# Reshaping a minibinder for an AraC effector-binding domain

Our target was an AraC effector-binding domain-containing protein, or possibly just one domain of it. Its site spanned strands, helices and loops, with tyrosines, methionines and prolines lying among charged side chains.

Here is the target: MGYVIEMIETEEQPTLIMKAITPVGDLPKILGKAFGDIIGYIMELGEQPIGPAFVGYFNMDMEKLEVEIGFPVSKELPGKGEILAGHIPAGKQVTCMYKGPYMEMPPAYEAITDWMKENGHTPKGVVYEFYYNSPEEVPESELLTKIVFLVA

And here is the starting binder, 94 residues long: MSFEEFLRILHLLFAGIEAAEKGRMTKRVFENLYKEFERIAKRYGMKSEDAAELFFELFDRVFLGNLERYSEEEKKRIEKGYKELKEEVKEELR

A model of the two together, with the target as the first chain:
């Protein structure tokens, strides 16, 4: 019944992203538009993402939440307008593949934090979530979300 | 508040938005969201009254702010139902 949590070391991952600073209440609208715009641009380039849509959280200010919204890509690709070439940095990550409703994610975050303390990992203050499917595709019990903490 | 606590609360708020958008916001769903929020807040030293106040402030901001896709008549019905549900939960907390 436990969560599967592991530390990995990764290479730099090229991305195409949009950056936003937004009140948390506006984030759902921003995500929907950004994901659509970015996937459309990737297809316009004749490319495909090599992983799921993601959000990176860079602070905890509910009025000025700083996020990066995007898709991983196989190589550096050019930006266009608000779509920027970005990356997920190389280094150590603590990861958890969570299966279930978004409402039930808090225990997973608690477990990841406890695991990092027990194993001597210090979070950097950046967390990514990768969405492998959506509520439109599967029942909530089958949602797959990868949680990634960047660690020192 | 730690980054993990922030993300836990963030996901409770998103669950509320989703429930409202799909017409699944019932008294039971709203009570469950509040109880999970309260559990998180109490673990980190917040009093029940302060947790309730913060929850309702955040939920008002997030939930009511995501009704723009509805007609004005639908918005009024949803807002009325939400206000009634919120008052019922507040009364149960006293």
């Amino acid at each position: 019944m436990g969560y599967v949590i592991e530390m990995i070391e990764t290479e730099e991952q090229p991305t195409l992203i949009m950056k936003a600073i937004t009140p948390v209440g506006d984030l759902p609208k921003i995500l929907g538009k950004a994901f659509g715009d970015i996937i459309g641009y990737i297809m316009e380039l004749g490319e495909q993402p090599i992983g799921p849509a993601f959000v990176g959280y860079f602070n905890m200010d509910m009025e000025k939440l700083e996020v990066e919204i995007g898709f991983p890509v196989s190589k550096e690709l050019p930006g266009k307008g608000e779509i920027l070439a970005g990356h997920i940095p190389a280094g150590k990550q603590v990861t958890c593949m969570y299966k279930g409703p978004y409402m039930e994610m808090p225990p997973a975050y608690e477990a990841i934090t406890d695991w990092m303390k027990e194993n001597g990992h210090t979070p950097k203050g950046v967390v990514y979530e990768f969405y492998y499917n959506s509520p439109e595709e599967v029942p909530e019990s089958e949602l797959l979300t990868k949680i990634v903490f960047l660690v020192a | 508040m730690s980054f993990e606590e922030f993300l836990r609360i963030l996901h409770l708020l998103f669950a509320g938005i989703e429930a409202a958008e799909k017409g699944r916001m019932t008294k039971r769903v709203f009570e469950n969201l509040y109880k999970e929020f309260e559990r998180i807040a109490k673990r980190y030293g917040m009093k029940s009254e302060d947790a309730a106040e913060l929850f309702f402030e955040l939920f008002d901001r997030v939930f009511l702010g995501n009704l723009e896709r509805y007609s004005e008549e639908e918005k009024k019905r949803i807002e009325k139902g939400y206000k009634e549900l919120k008052e019922e939960v507040k009364e149960e907390l006293r």

Every structure and every effect on binding that follows was computed, and none was measured in an experiment. Each trial changed the best design so far, which I'll call the template.

## Helix 2 and the start of helix 1

In the first trial, Glu36 to Phe, the binder showed a loss in predicted affinity. The glutamate, on helix 2, had only grazed the target's Pro106. The variant could not be placed reliably on the target, so there were no new contacts to explain the loss. Glu36 stayed.

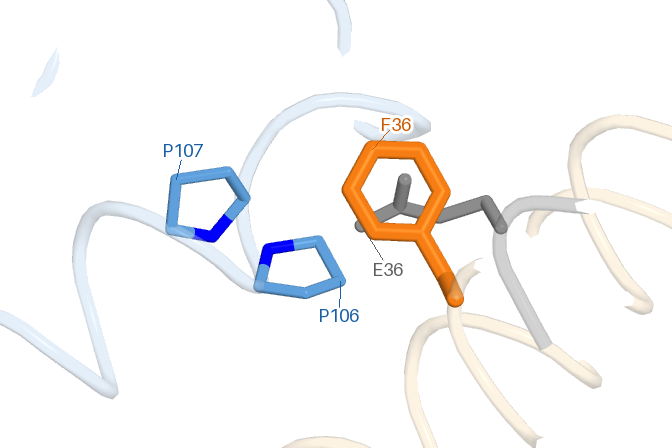
Glu36 to Phe, with the old side chain in gray, the new one in orange, and target Pro106 and Pro107 in blue. Dashes in these pictures mark polar contacts in a single prediction; the text counts only contacts that most of the models share.

The next variant, Phe3 to Trp with Leu7 to Met, was predicted to bind better. On helix 1, the larger ring kept target Tyr57, Met60 and Val127, gave up some nearby contacts and reached Phe149. Binder Met7 kept target Tyr57 and Tyr109 and traded Val127 for Glu129. The whole binder shifted too, and neither change could claim the credit alone. Both entered the template.

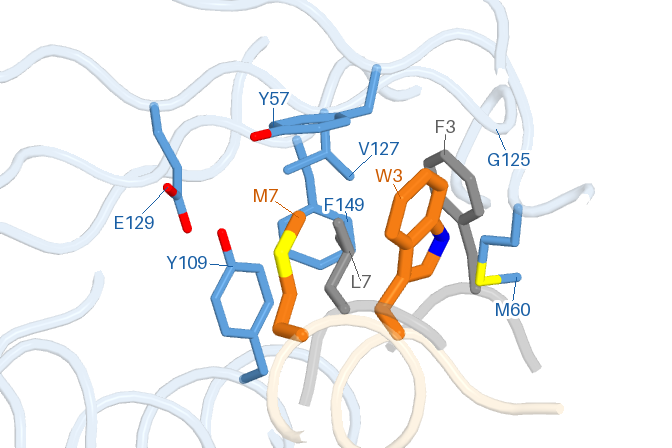
Phe3 to Trp and Leu7 to Met, with target Tyr57, Met60, Tyr109, Val127, Glu129 and Phe149.

## The far end of helix 1, and helix 3

Against the target, the Glu18 to Ile form performed better than the template in the model. The glutamate had no steady partner, whereas isoleucine lay against target Tyr102 and Pro135, whose rings probably suited a nonpolar neighbor. Binder His11 also gained a hydrogen bond to the backbone of that tyrosine. Ile18 was kept.

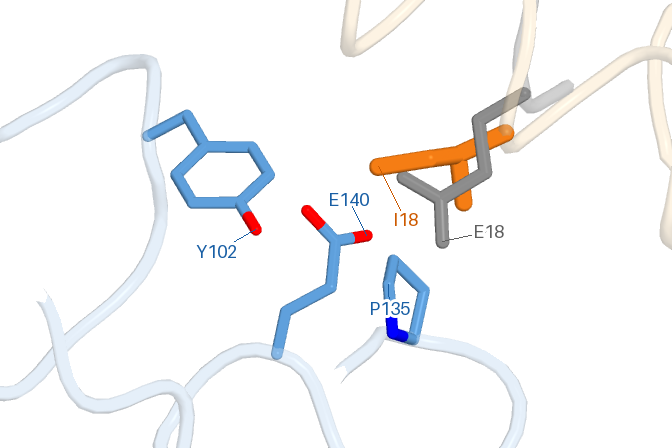
Glu18 to Ile, with target Tyr102, Pro135 and Glu140.

For Leu54 to Tyr, the result was a large gain in computed binding. On helix 3, the leucine had made no lasting contact. Tyrosine met target Met62 and hydrogen-bonded to Glu63, so its ring and hydroxyl apparently served a greasy residue and a polar one on the same loop. Tyr54 joined the template.

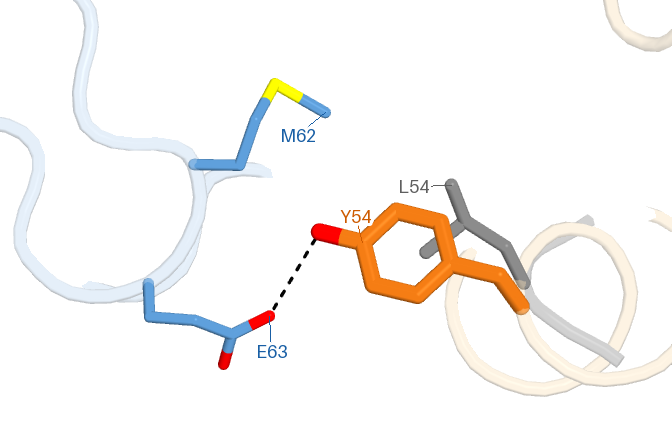
Leu54 to Tyr, with target Met62 and Glu63.

## The target's strands and its Met103 loop

Next came Trp3 to Val with Arg61 to Lys, and predicted binding was far weaker than the template's. The tryptophan had spanned target Tyr57, Met60, Gly125, Val127 and Phe149, while the arginine, on helix 3, had formed a salt bridge with target Asp26. Valine may have been too small for that surface, but with paired changes and no trustworthy model of the complex, that remained a guess. Both were dropped.

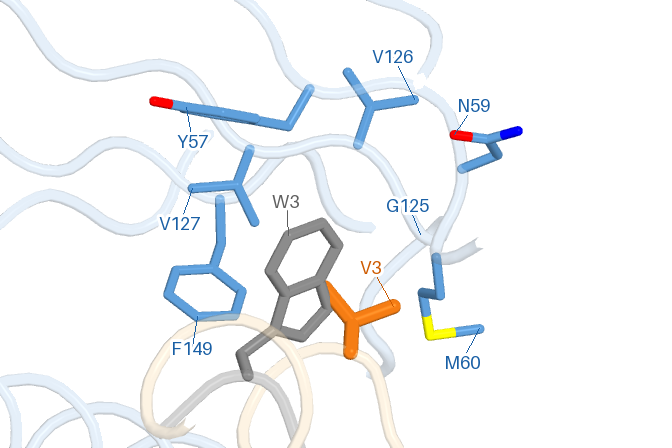
Trp3 to Val, with target Tyr57, Met60, Gly125, Val127 and Phe149.

Relative to the template, Leu12 to Ile with Ala52 to Lys seemed to favor complex formation in the prediction. Binder residue 12 rested on target Met103 before and after, and residue 52, on helix 3, had no steady contact in either form. The contacts left the gain unexplained, and both changes were carried forward.

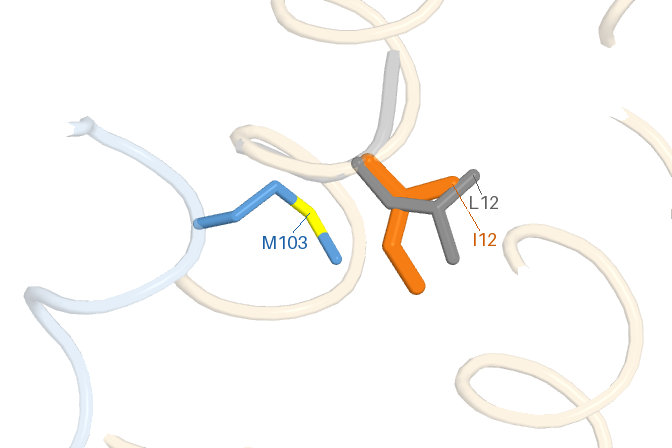
Leu12 to Ile, with target Met103.

After Trp3 to Phe and Ile18 to Glu, the binder showed a large loss in predicted affinity. The smaller ring let go of target Tyr57. The glutamate kept target Pro135 but lost Tyr102 and sat near Glu140, where like charges would be expected to repel. Either reversal could have contributed, and neither was kept.

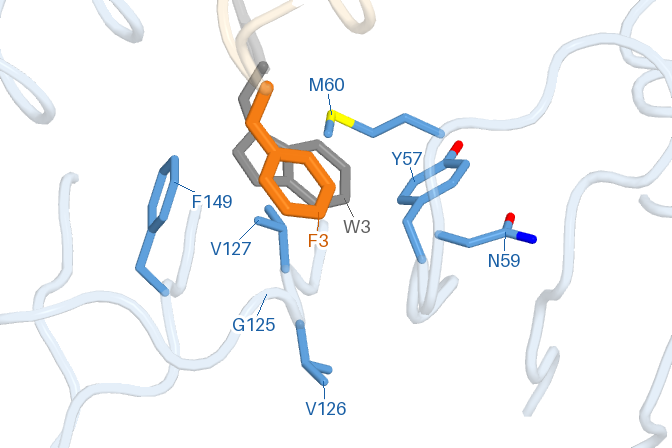
Trp3 to Phe, with target Tyr57, Met60, Val127 and Phe149.

The Ile12 to Val variant was predicted to bind far worse. One carbon smaller, valine only brushed target Met103, where isoleucine had rested, and binder Glu4 lost its contact with target Tyr109. This suggested that position 12 needed enough bulk to reach the methionine. Ile12 stayed.

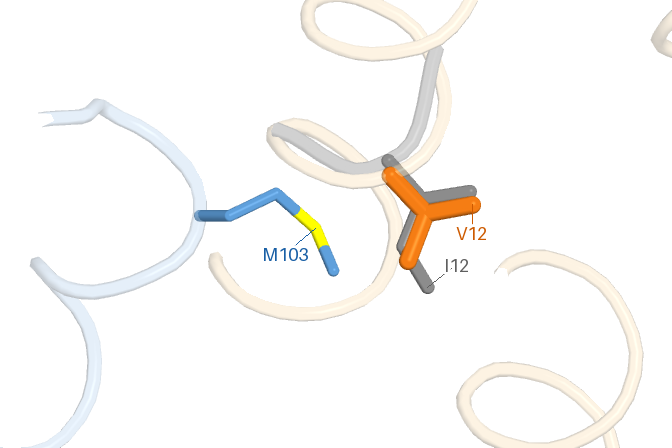
Ile12 to Val, with target Met103.

## The binding face of helix 1

The form with Glu4 to Asp and Phe6 to Gly performed far worse than the template in the model. Binder Asp4 traded target Pro106 for Glu110 and hydrogen-bonded to Thr113. The phenylalanine had nestled among target Tyr57, Met60, Met62 and Leu65, while glycine hardly reached the methionines. Losing that ring, and putting flexible glycine in a helix, was a plausible cause, though it was not isolated. Both changes were discarded.

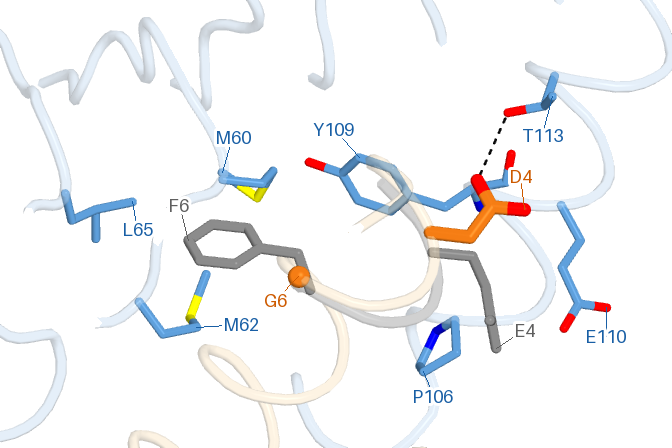
Glu4 to Asp and Phe6 to Gly, with target Met60, Met62, Leu65, Pro106, Glu110 and Thr113.

For His11 to Arg with Glu21 to Leu, the result was a loss in computed binding. Arginine replaced the histidine's hydrogen bond to target Glu129 with a salt bridge, and leucine removed a negative charge near target Glu136. Yet the arginine also left target Met105 for Met103 and Pro106, and binder Ile12 lost its hold on Met103. Disturbed packing may have outweighed the better charge pairing. The template stood.

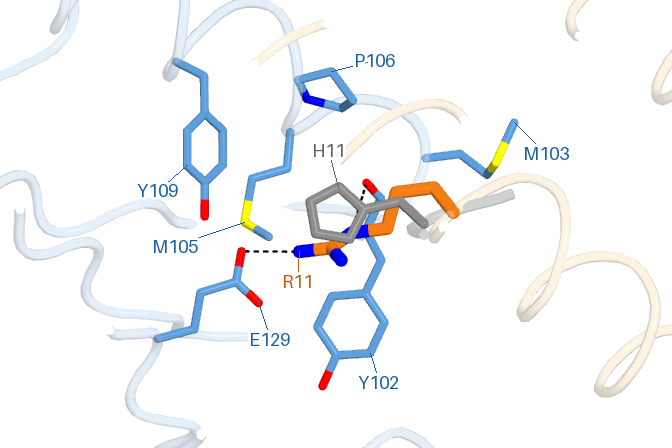
His11 to Arg, with target Tyr102, Met103, Met105, Pro106 and Glu129.

## Around the target's Val24 to Lys29 helix

Arg61 to Thr with Asn66 to Gln came out about equivalent to the template in predicted binding. Threonine still touched target Gly25 and Asp26 but lost the salt bridge. In the binder's loop, asparagine had leaned on target Lys29, and glutamine only skimmed it and Pro28. The salt bridge thus looked dispensable, at least in this pairing. Neither change was adopted.

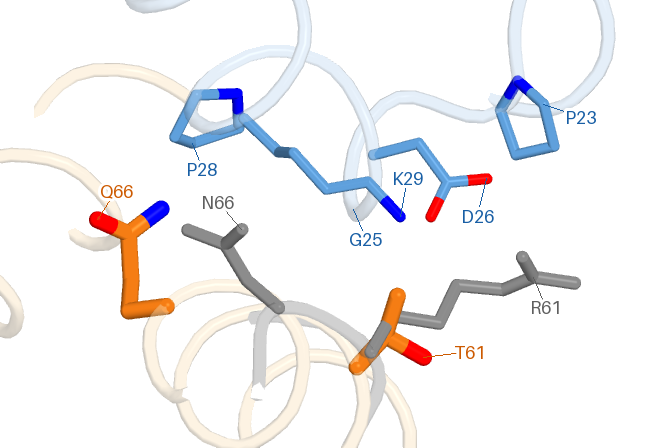
Arg61 to Thr and Asn66 to Gln, with target Pro23, Gly25, Asp26, Pro28 and Lys29.

Glu4 to His with Leu10 to Ile seemed, in the model, to favor complex formation. The leucine had touched target Tyr57, and the isoleucine added Val24 and Leu27, perhaps because its branching fitted that nonpolar patch. Histidine kept target Tyr109 and exchanged Pro106 for Glu110, removing a negative charge from that acid's neighborhood. Both entered the template, their separate shares unknown.

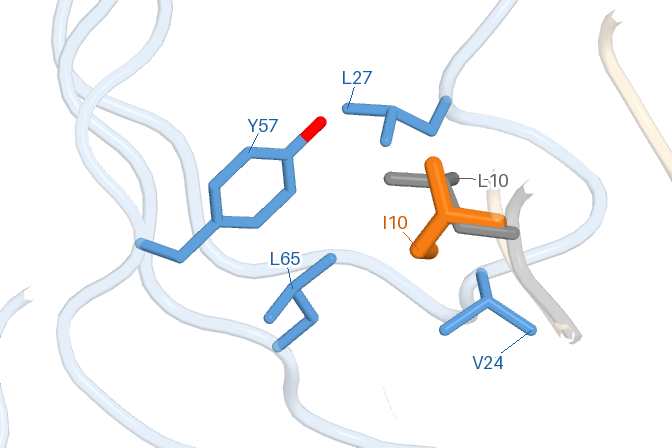
Leu10 to Ile, with target Val24, Leu27, Tyr57 and Leu65.

After Leu58 to Val, the binder showed a large loss in predicted affinity. On helix 3, the leucine had only lightly touched target Val24, Gly25 and Met62, and valine settled against Gly25. Elsewhere, binder Glu36 lost target Met103. These contacts hardly accounted for so large a drop, though valine's weaker preference for helices might have mattered. Leu58 stayed.

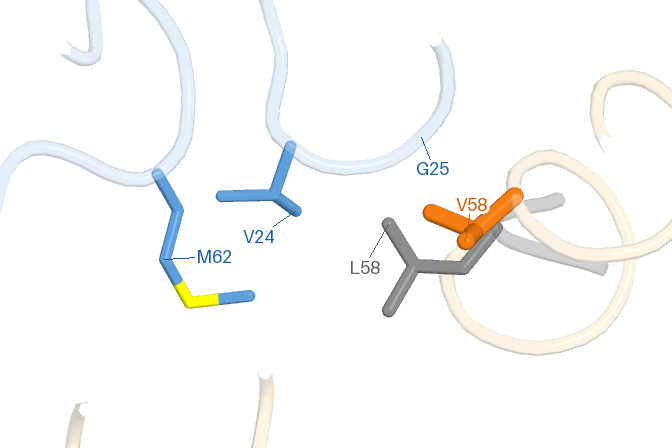
Leu58 to Val, with target Val24, Gly25 and Met62.

## Helix 1 and its neighboring helices

The variant with His4 to Thr and Glu73 to Lys was predicted to bind about as well as the template. Threonine kept the histidine's partners, target Tyr109 and Glu110, and added Pro106. Binder residue 73, on helix 4, had no steady contact with either charge. The template was unchanged.

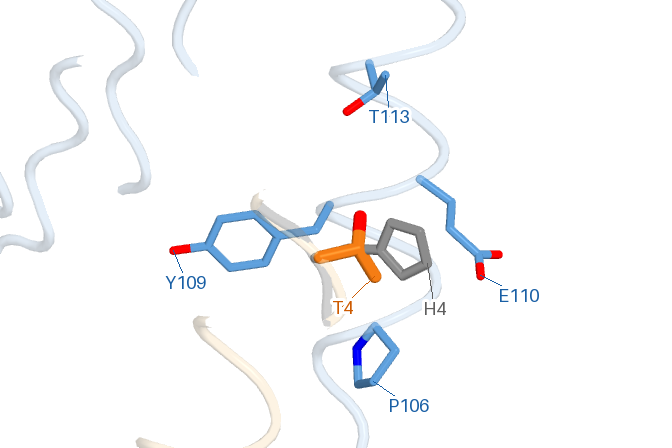
His4 to Thr, with target Pro106, Tyr109, Glu110 and Thr113.

The form with Ile10 to Thr and Glu36 to Thr performed far worse than the template in the prediction. Binder Thr10 scarcely reached target Val24, Leu27 and Tyr57, all of which isoleucine had engaged, and binder Thr36 loosened the contact with target Met103. A smaller, polar side chain probably suited the greasy patch at position 10 poorly, but the changes were not separated. Both were dropped.

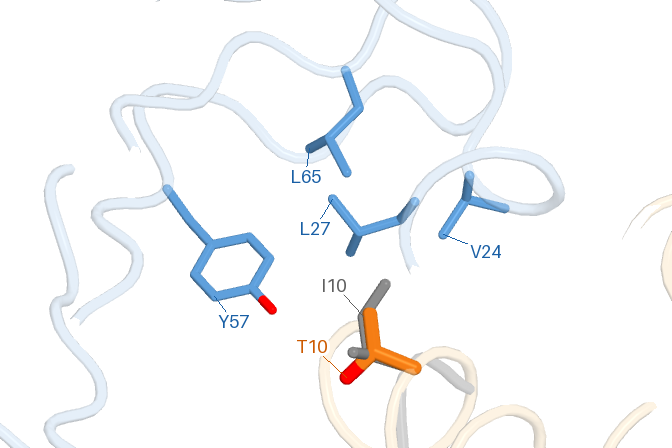
Ile10 to Thr, with target Val24, Leu27, Tyr57 and Leu65.

For His4 to Thr with Val62 to Ala, computed binding was on a par with the template. Threonine again added target Pro106, and this time hydrogen-bonded to Glu110. On helix 3, valine's packing against target Gly25 gave way to a hydrogen bond between the backbones, while binder Gly65 lost its bond to target Lys29. Gains and losses may have canceled, and neither change was kept.

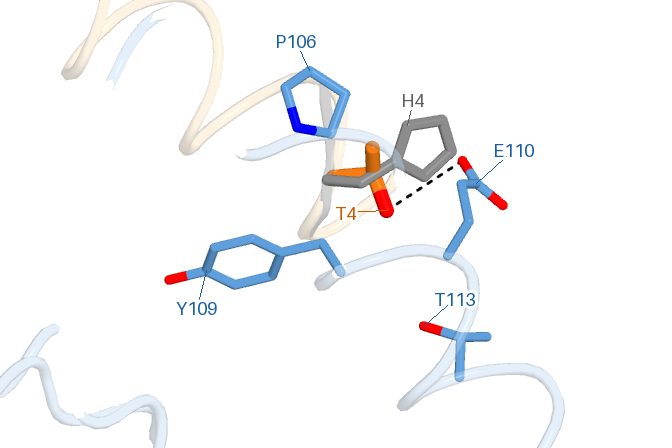
His4 to Thr, shown beside target Pro106, Tyr109, Glu110 and Thr113.

Relative to the template, Ala41 to Met seemed to leave modeled complex formation unaffected. The alanine, on helix 2, had no steady contact. Methionine reached target Met62, but binder Glu36 lost target Met103, which perhaps offset it. Ala41 stayed.

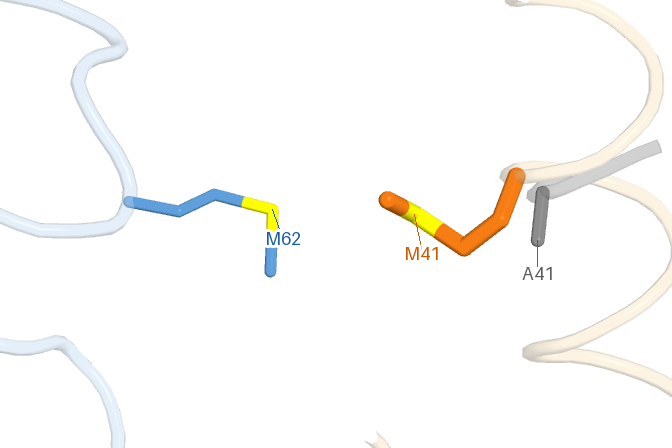
Ala41 to Met, with target Met62.

## The interface as a whole

The best design was the template left by the twelfth trial, and it was predicted to bind far better than the start, with a confidently modeled interface. Its new residues were Trp3, His4, Met7, Ile10, Ile12, Ile18, Lys52 and Tyr54.

Here is its sequence: MSWHEFMRIIHILFAGIIAAEKGRMTKRVFENLYKEFERIAKRYGMKSEDAKEYFFELFDRVFLGNLERYSEEEKKRIEKGYKELKEEVKEELR

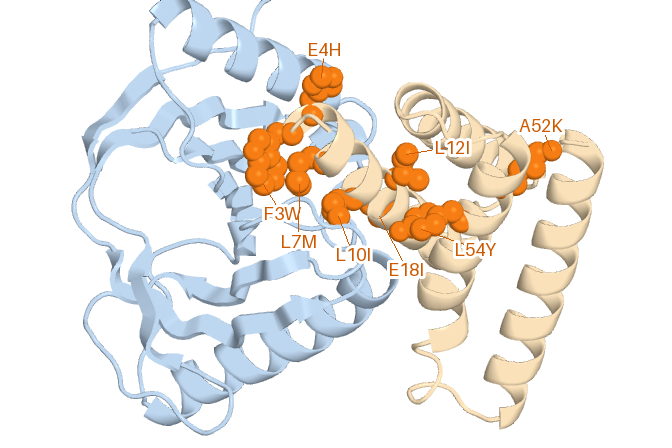
The final complex, with the target in pale blue, the binder in pale orange, and side chains that differ from the start as orange spheres.

So what did this target want? The predictions favored a largely nonpolar face on binder helix 1. That meant large rings at positions 3 and 6, by the target's strands and Met60, methionine at 7, and isoleucines at 10, 12 and 18, facing target Val24, Met103 and Tyr102 respectively. Polar contacts came along with packing, from binder His11 to target Glu129 and from binder Tyr54 to target Glu63. The evidence was cleanest for binder positions 12, 18 and 54, each of which was changed alone, while positions 4, 41, 61, 62, 66 and 73 seemed to tolerate some variation.

The predictions argued against valine at binder position 12 or 58 and phenylalanine at 36. Less certainly, because these came in paired changes, they also disfavored arginine at 11, an acid at 18 near target Glu140, and smaller side chains at 3, 6 or 10.